Nanobody replacements against a cyanobacterial RNA 2',3'-cyclic phosphodiesterase

Target, RNA 2',3'-cyclic phosphodiesterase from Cyanophyceae: MRLFVGIFPSASMQKQLYQKADDWCGKLKTKVRLIPPPLLHLTLKFIGNVEKRRMEEVKRAFLAGVGRFSSISFQTQQIMLFPSPSQPRLVAVAIQDNPQLDSAFQFFDSAFTDFGVKSDKRPFRPHITVARSRYWQRETIQPSFFSLIEPITSISLVQSQLTPHGSVYTILESIPVDI

Starting nanobody, numbered sequentially along the chain: QVQLVESGGGLVQAGGSLRLSCAASGRTFIIGLMGWFRQAPGKEREIVGAIIRLADLTYYADSVRGRVTISRDYAQNTVYLQMNSLKPEDTAVYYCAADKKNPIPAYYPDSLFDYWGQGTQVTVSS

The predicted pose of the binder on its target:
């Protein structure tokens, strides 16, 4: 089972992110596929493929986060070519760093090290993927700043399945983020 | 082995409000996706909105966004659809639907839901 830990914005936020992505991506030379609003999310930790017999261990490690998170918000920074304009892989909305969001990242990064998943030493760059492409043309478009903010209410353990019609997610467990 | 029973339908004047309820019962409770669909005369059944239990995530069709709210009462195993600012075009049979899993699809087709209620009529007069 292919797994990650993620945060899904509210339906209202997802709609606004999609509208921003549609507008900004309309200026691209590259043909992109916009991510449908319900699939828009922030990934805290990629876990990768886990055998079914180990799923209870993964769920226990994830659920150790119950009661540990409060006062976390999404705040957008900019829409941009990610990771960079010179080597774009996707279009992302960058999310402003904050101590509570970084703490959540660190918790889950550490929690899955105990299952042999290597810690990623690169800096945490919180973002929401809003569009993808198979082929990138040279782009001169500039990032666009915008500010949307909302509280995060839950963090989820998610199964990802790739189908001929795109990704399908299934929430396996969810924990609250207190006010 | 889940039975869904809708209630709360009826006649209402344009601009009015209704609250639909869907009580789930049976040997296995639904844990996951619950949704509301509607079917107007001569039209295909369409999603109104959905709620995913594990993350308390909601979805609303563009045609009803801002006018409806889906909520759940976990103690009574019931889902609600609060509809405000009703229009004549909201006239339809409203169906409650459910699935055991918590899927997040790009859109919500009928085939995503294993269990269906019998429907409740909502009529909005001009």
């Amino acid at each position: 089972m292919r797994l990650f830990v993620g945060i899904f914005p509210s339906a209202s936020m997802q709609k606004q992110l999609y509208q921003k992505a549609d507008d900004w991506c309309g200026k691209l030379k590259t043909k992109v596929r916009l991510i449908p609003p319900p699939l828009l999310h922030l990934t805290l930790k990629f876990i990768g493929n886990v055998e079914k017999r180990r799923m209870e261990e993964v769920k226990r490690a994830f659920l150790a986060g119950v009661g540990r998170f409060s006062s976390i918000s999404f705040q957008t920074q900019q829409i941009m070519l990610f990771p960079s304009p010179s080597q774009p892989r996707l279009v992302a909305v960058a999310i402003q760093d904050n101590p509570q969001l970084d703490s959540a990242f660190q918790f889950f990064d550490s929690a899955f090290t105990d299952f042999g998943v290597k810690s990623d030493k690169r800096p945490f760059r919180p973002h929401i993927t809003v569009a993808r492409s198979r082929y990138w043309q040279r782009e001169t478009i500039q990032p666009s700043f915008f500010s949307l903010i909302e509280p995060i209410t839950s963090i989820s353990l998610v199964q990802s399945q790739l189908t001929p019609h795109g990704s399908v997610y299934t929430i396996l467990e969810s924990i609250p983020v207190d006010i | 082995q889940v039975q869904l029973v809708e209630s709360g339908g009826g006649l209402v004047q344009a601009g009015g409000s209704l609250r639909l309820s869907c009580a789930a019962s049976g040997r296995t409770f639904i844990i996951g996706l619950m949704g509301w669909f509607r079917q107007a005369p001569g039209k295909e059944r369409e999603i109104v909105g959905a709620i995913i239990r594990l993350a308390d995530l909601t979805y609303y069709a563009d045609s009803v966004r801002g006018r409806v709210t889906i909520s759940r009462d976990y103690a009574q195993n019931t889902v609600y659809l609060q509809m405000n600012s009703l229009k004549p075009e909201d006239t339809a049979v409203y169906y409650c639907a459910a699935d055991k899993k918590n899927p997040i699809p790009a859109y919500y087709p009928d085939s995503l839901f294993d269990y269906w209620g019998q429907g409740t009529q909502v009529t909005v007069s001009s």

All structures and outcomes here are computed predictions, not experimental measurements.

1. Would leucine 54 to phenylalanine, proline 103 to leucine and isoleucine 104 to threonine together be a step backward for this binder? Prediction: Yes, binding worsens greatly. In the starting design, the first template, Leu54 of CDR2 lies against target Ile171 and Leu172. In CDR3, Pro103 grazes the target, while Ile104 nestles among target Phe8, Pro38 and Ile171. The variant cannot be placed reliably, and no single replacement can be blamed.

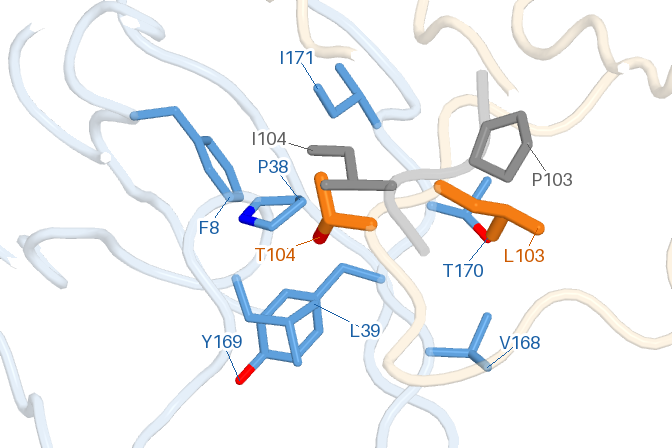
Isoleucine 104 to threonine and proline 103 to leucine, with old side chains gray, new ones orange, and target residues including Phe8, Pro38 and Ile171 blue. Throughout, dashed lines are the polar contacts of just the one model drawn; the discussion ignores those that don't recur across predictions.

2. Does the isoleucine 104 to tyrosine variant weaken or strengthen the association with the target? Prediction: Weakens it sharply. Besides its nonpolar contacts, Ile104 forms a backbone hydrogen bond with target Tyr169. With tyrosine, no dependable binding arrangement emerges, suggesting that a long, hydroxyl-tipped ring does not fit this site.

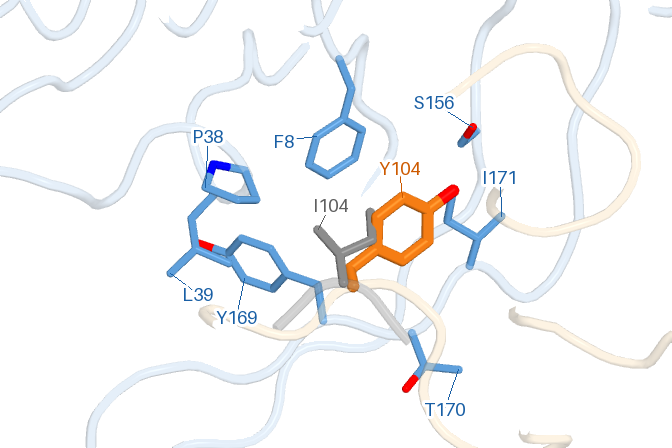
Isoleucine 104 to tyrosine, overlaid on the template's pose near target Phe8, Pro38 and Ile171.

3. Would leucine 54 to proline tighten or loosen the grip on the target? Prediction: Loosen it. Leu54 rests on a target strand and hydrogen-bonds through its backbone to target Ser174. Proline offers less reach and may distort CDR2, though the variant's placement is too uncertain to show this.

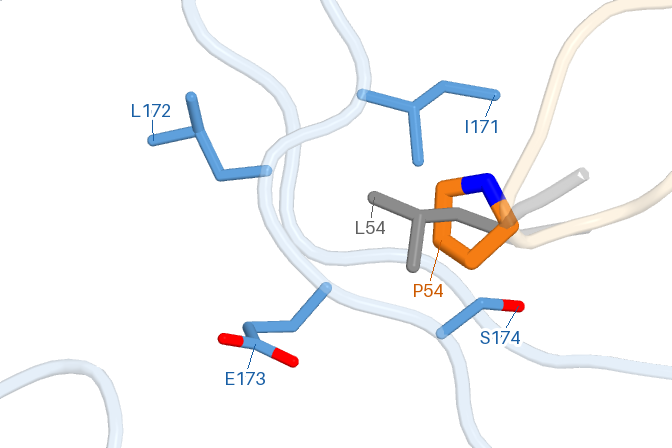
Leucine 54 to proline beside target Ile171 through Ser174.

4. Would leucine 54 to phenylalanine, isoleucine 104 to phenylalanine and proline 105 to serine set the binder back? Prediction: Yes, a long way. Two well-packed aliphatic residues become aromatic, and Pro105, which skims target Pro38 and Leu39, loses its rigid ring. No trustworthy complex results. Crowding at 104 would agree with variant 2, but it is not isolated here.

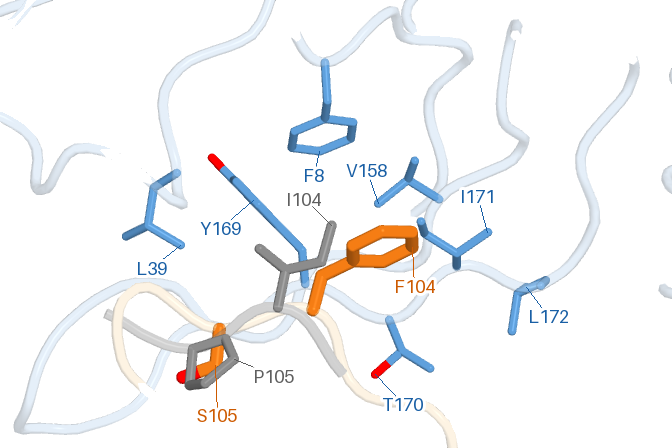
Isoleucine 104 to phenylalanine and proline 105 to serine, overlaid on the template's pose near target Phe8, Leu39 and Ile171.

5. Does proline 103 to isoleucine weaken or strengthen the association? Prediction: Strengthens it. Proline brushes target Tyr169 and Thr170, and isoleucine adds only a light touch on Val168. The binder's flanking Asn102 and Ile104 pair backbone to backbone with this strand, so a beta-branched residue, which favors an extended chain, may support that pairing. This variant becomes the template.

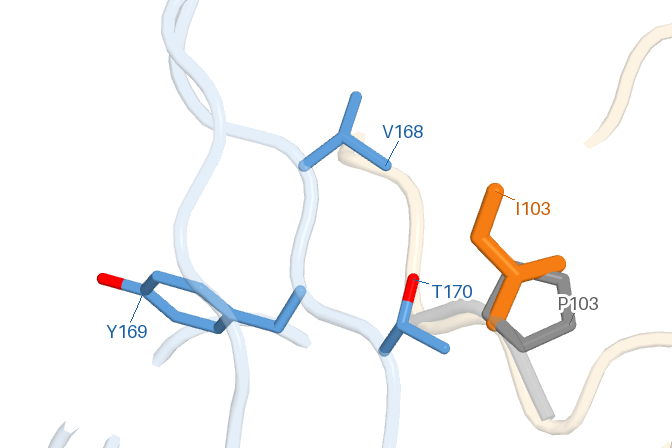
Proline 103 to isoleucine beside target Val168, Tyr169 and Thr170.

6. Would tyrosine 59 to phenylalanine tighten or loosen the grip? Prediction: Neither, likely. Either ring at this CDR2 position sits against target Pro38, so the hydroxyl appears dispensable. The binder's Leu54 loses its backbone hydrogen bond to target Ser174 without evident cost. The template keeps tyrosine.

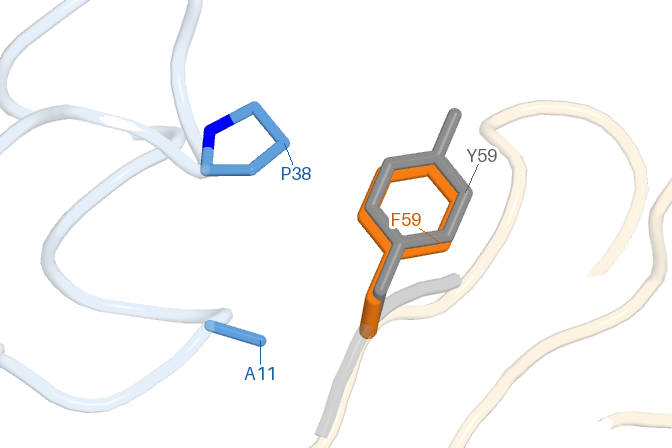
Tyrosine 59 to phenylalanine near target Ala11 and Pro38.

7. Would alanine 55 to glycine, tyrosine 59 to alanine and proline 105 to tyrosine be a step backward? Prediction: Yes, binding worsens. Gly55 in CDR2 remains a marginal contact, Ala59 still meets target Pro38, and Tyr105 gains packing against target Val168. Elsewhere, binder Leu54 loses its hydrogen bond to target Ser174, and framework Asp62 its salt bridge to target Lys15. Removing the ring at 59 or making CDR2 more flexible could contribute, but the effects cannot be separated.

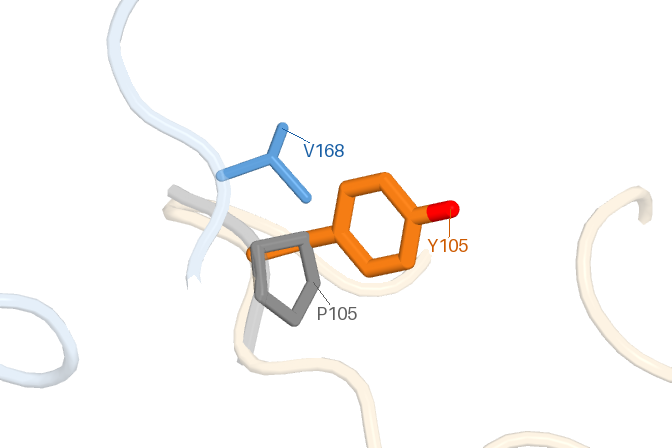
Proline 105 to tyrosine beside target Val168.

8. Does the proline 109 to serine variant weaken or strengthen the association? Prediction: Strengthens it. Neither residue at this CDR3 position makes lasting contact with the target, so contacts do not explain the gain. Releasing proline's constraint might let the loop settle more favorably. Ser109 joins the template.

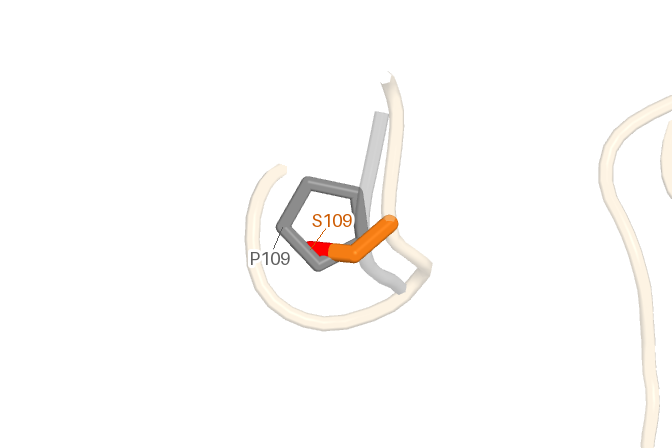
Proline 109 to serine, with no target residue near enough to draw.

9. Would leucine 57 to methionine, threonine 58 to tryptophan and isoleucine 104 to glutamate tighten or loosen the grip? Prediction: Loosen it severely. In the template's CDR2, Leu57 leans on target Phe8 and Thr58 just reaches target Ala11. The variant has no reliable placement. Burying glutamate's charge in Ile104's nonpolar site is a plausible cause, although the other replacements may share responsibility.

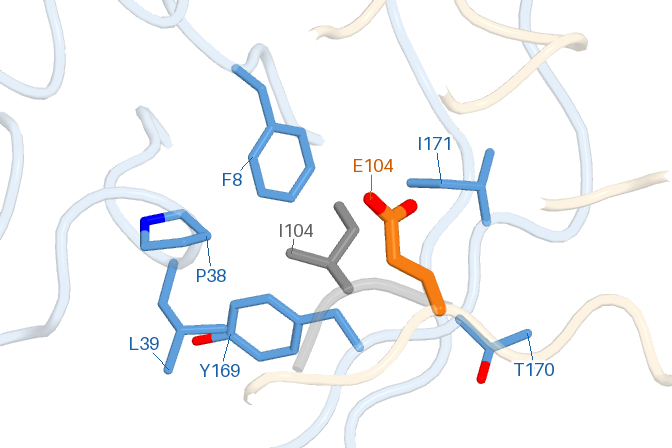
Isoleucine 104 to glutamate, overlaid on the template's pose near target Phe8, Pro38, Tyr169 and Ile171.

10. Would phenylalanine 29 to serine, proline 105 to alanine and tyrosine 107 to histidine be a step backward? Prediction: No, a step forward. Positions 29 in CDR1 and 107 in CDR3 have no persistent target contact before or after, and Ala105 skims target Pro38 and Leu39 as proline does. Binder Leu54 gains packing against target Glu173, hinting at an indirect adjustment that cannot be credited to any one replacement. All three enter the template.

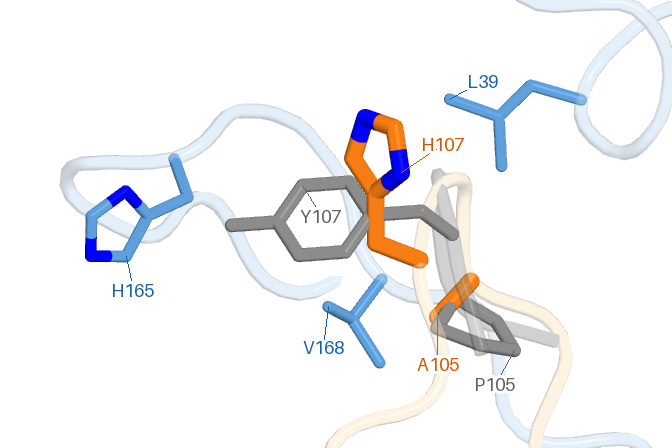
Proline 105 to alanine and tyrosine 107 to histidine, with target Leu39, His165 and Val168.

11. Does asparagine 102 to arginine weaken or strengthen the association? Prediction: Weakens it. Arginine keeps this CDR3 position's backbone pairing and packing with target Ile171, and adds hydrogen bonds to the backbone of Ile171 and Leu172. However, binder Leu54 loses its packing against target Ile171 and Glu173. The new bonds seem not to repay the disturbance of a neighbor sharing the same strand.

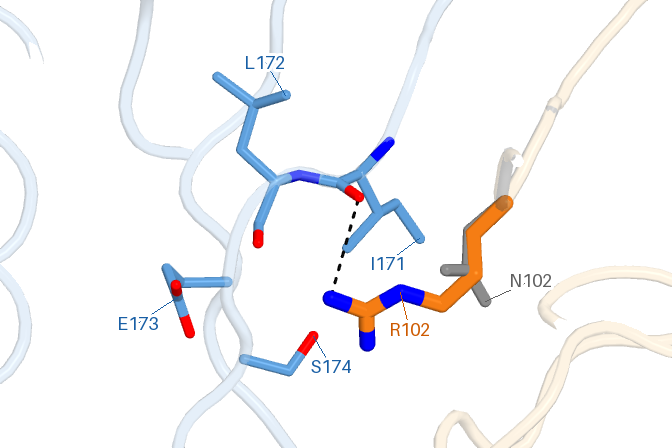
Asparagine 102 to arginine beside target Ile171 through Ser174.

12. Would isoleucine 103 to threonine tighten or loosen the grip? Prediction: Probably neither. Both residues only brush target Val168, Tyr169 and Thr170. Threonine is more polar but also beta-branched, supporting the idea that backbone preference matters more here than nonpolar surface. Isoleucine stays in the template.

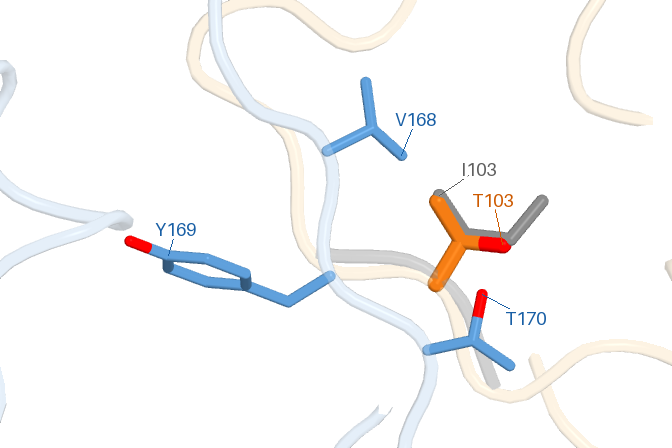
Isoleucine 103 to threonine beside target Val168, Tyr169 and Thr170.

13. Would leucine 54 to serine set the binder back? Prediction: Yes, binding falls steeply. The template's Leu54 presses against target Ile171, Glu173 and Ser174, whereas serine scarcely reaches Ile171 and Ser174. A small polar side chain apparently leaves too much of this strand uncovered.

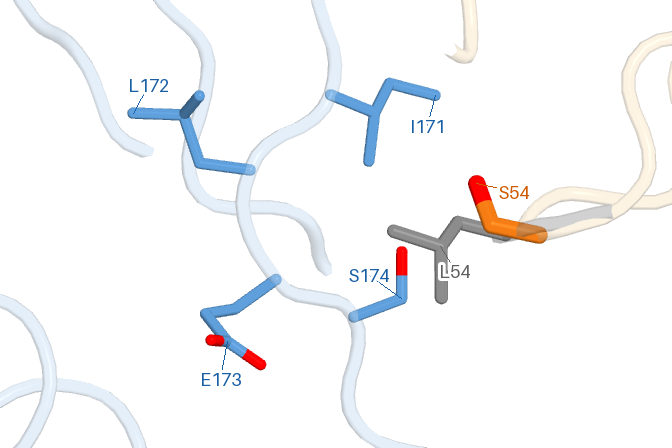
Leucine 54 to serine beside target Ile171 through Ser174.

14. Does the isoleucine 103 to tyrosine variant weaken or strengthen the association? Prediction: Weakens it. Tyrosine exchanges light contacts along the strand for firmer packing against target Val168, while binder Leu54 loses its packing with target Glu173. The bulky ring, lacking beta-branching, may shift how the binder sits.

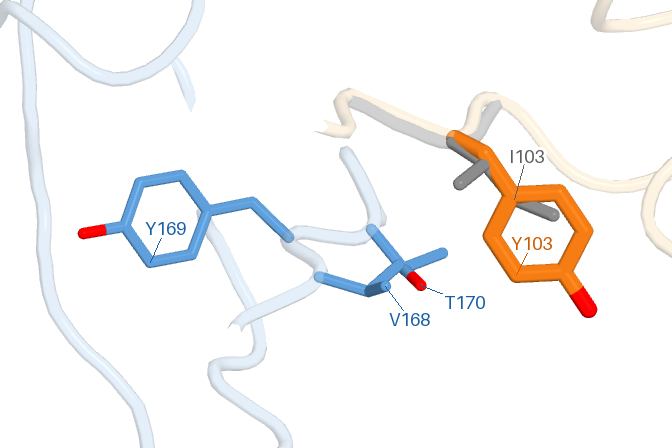
Isoleucine 103 to tyrosine beside target Val168, Tyr169 and Thr170.

15. Would leucine 54 to arginine tighten or loosen the grip? Prediction: Loosen it greatly. Like leucine, arginine lies against target Ile171. It also meets Leu172, forms a salt bridge with Glu173 and makes a backbone hydrogen bond to Ser174, so the contacts do not explain the loss. Immobilizing a long charged side chain and stripping away its water may cost more than these interactions return.

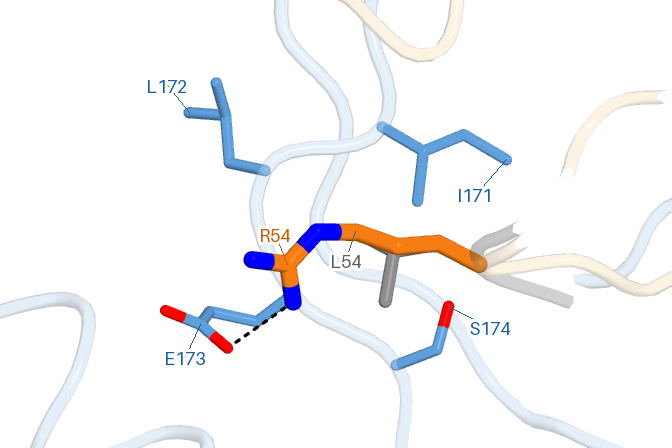
Leucine 54 to arginine beside target Ile171 through Ser174.

16. Would alanine 106 to methionine be a step backward? Prediction: Yes, a large one. Both residues at this CDR3 position rest on Pro36 in a target loop, but with methionine, binder Ile104 loses its packing against target Tyr169. The extra bulk may push CDR3 out of its seat.

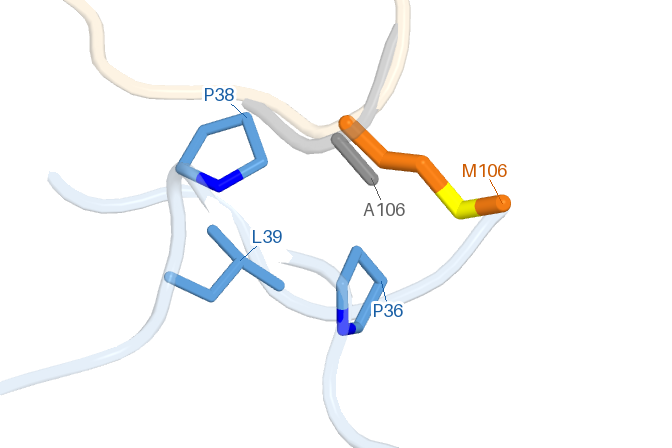
Alanine 106 to methionine near target Pro36, Pro38 and Leu39.

17. Does leucine 57 to valine weaken or strengthen the association? Prediction: Weakens it. Leucine reaches target Phe8, while valine holds no steady contact. Binder Ile52 gains packing against target Ile171, but Ile104 loses its packing with target Tyr169. Since both side chains at 57 are nonpolar, length is the likely difference.

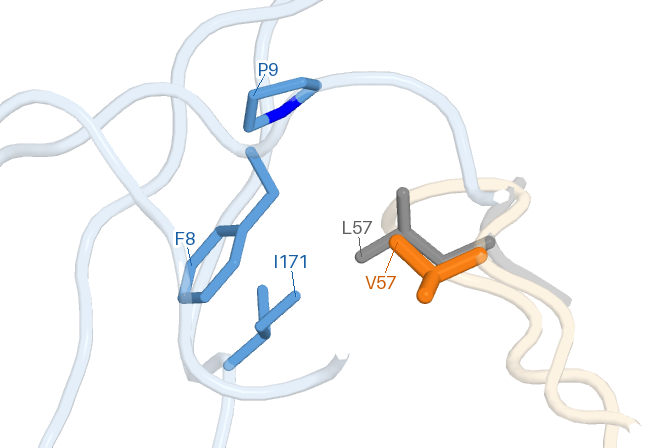
Leucine 57 to valine near target Phe8, Pro9 and Ile171.

The best design is variant 10, which carries Ser29, Ile103, Ala105, His107 and Ser109. It is predicted to bind far better than the starting nanobody, with moderate confidence in the modelled interface.

Final sequence: QVQLVESGGGLVQAGGSLRLSCAASGRTSIIGLMGWFRQAPGKEREIVGAIIRLADLTYYADSVRGRVTISRDYAQNTVYLQMNSLKPEDTAVYYCAADKKNIIAAHYSDSLFDYWGQGTQVTVSS

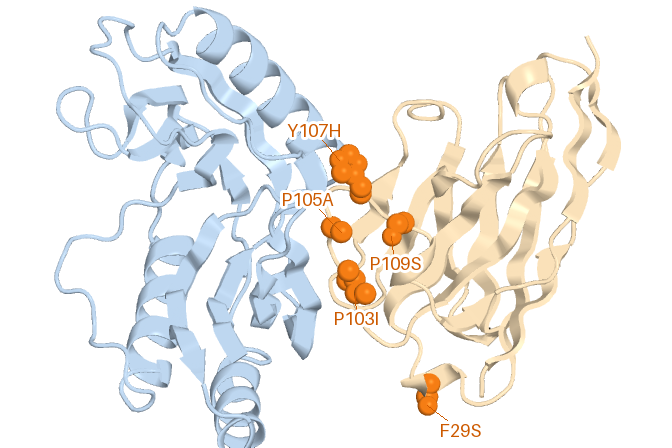
The final complex, with the target pale blue, the binder pale orange and side chains that differ from the start as orange spheres.

The predictions favor a binder that pairs its CDR3 backbone, at positions 102 and 104, with target Ile171 and Tyr169, and covers the nearby nonpolar surface with closely sized side chains. Ile104 fits among target Phe8, Pro38, Tyr169 and Ile171. Leu54 covers the strand around target Ile171, and Leu57 has the length to reach target Phe8. Either tyrosine or phenylalanine serves at 59 against target Pro38, while a small alanine suits 106 against target Pro36. Around these contacts, the predictions favor a beta-branched residue at 103, serine over proline at 109, and Ser29, Ala105 and His107 as a group.

They disfavor proline, serine or arginine at 54, valine at 57, arginine at 102, tyrosine at 103 and methionine at 106. Every variant that replaces Ile104 fares far worse, although only tyrosine is tested alone. An added hydrogen bond or salt bridge does not by itself improve predicted binding, and the gains here all come from replacements outside the main contacts.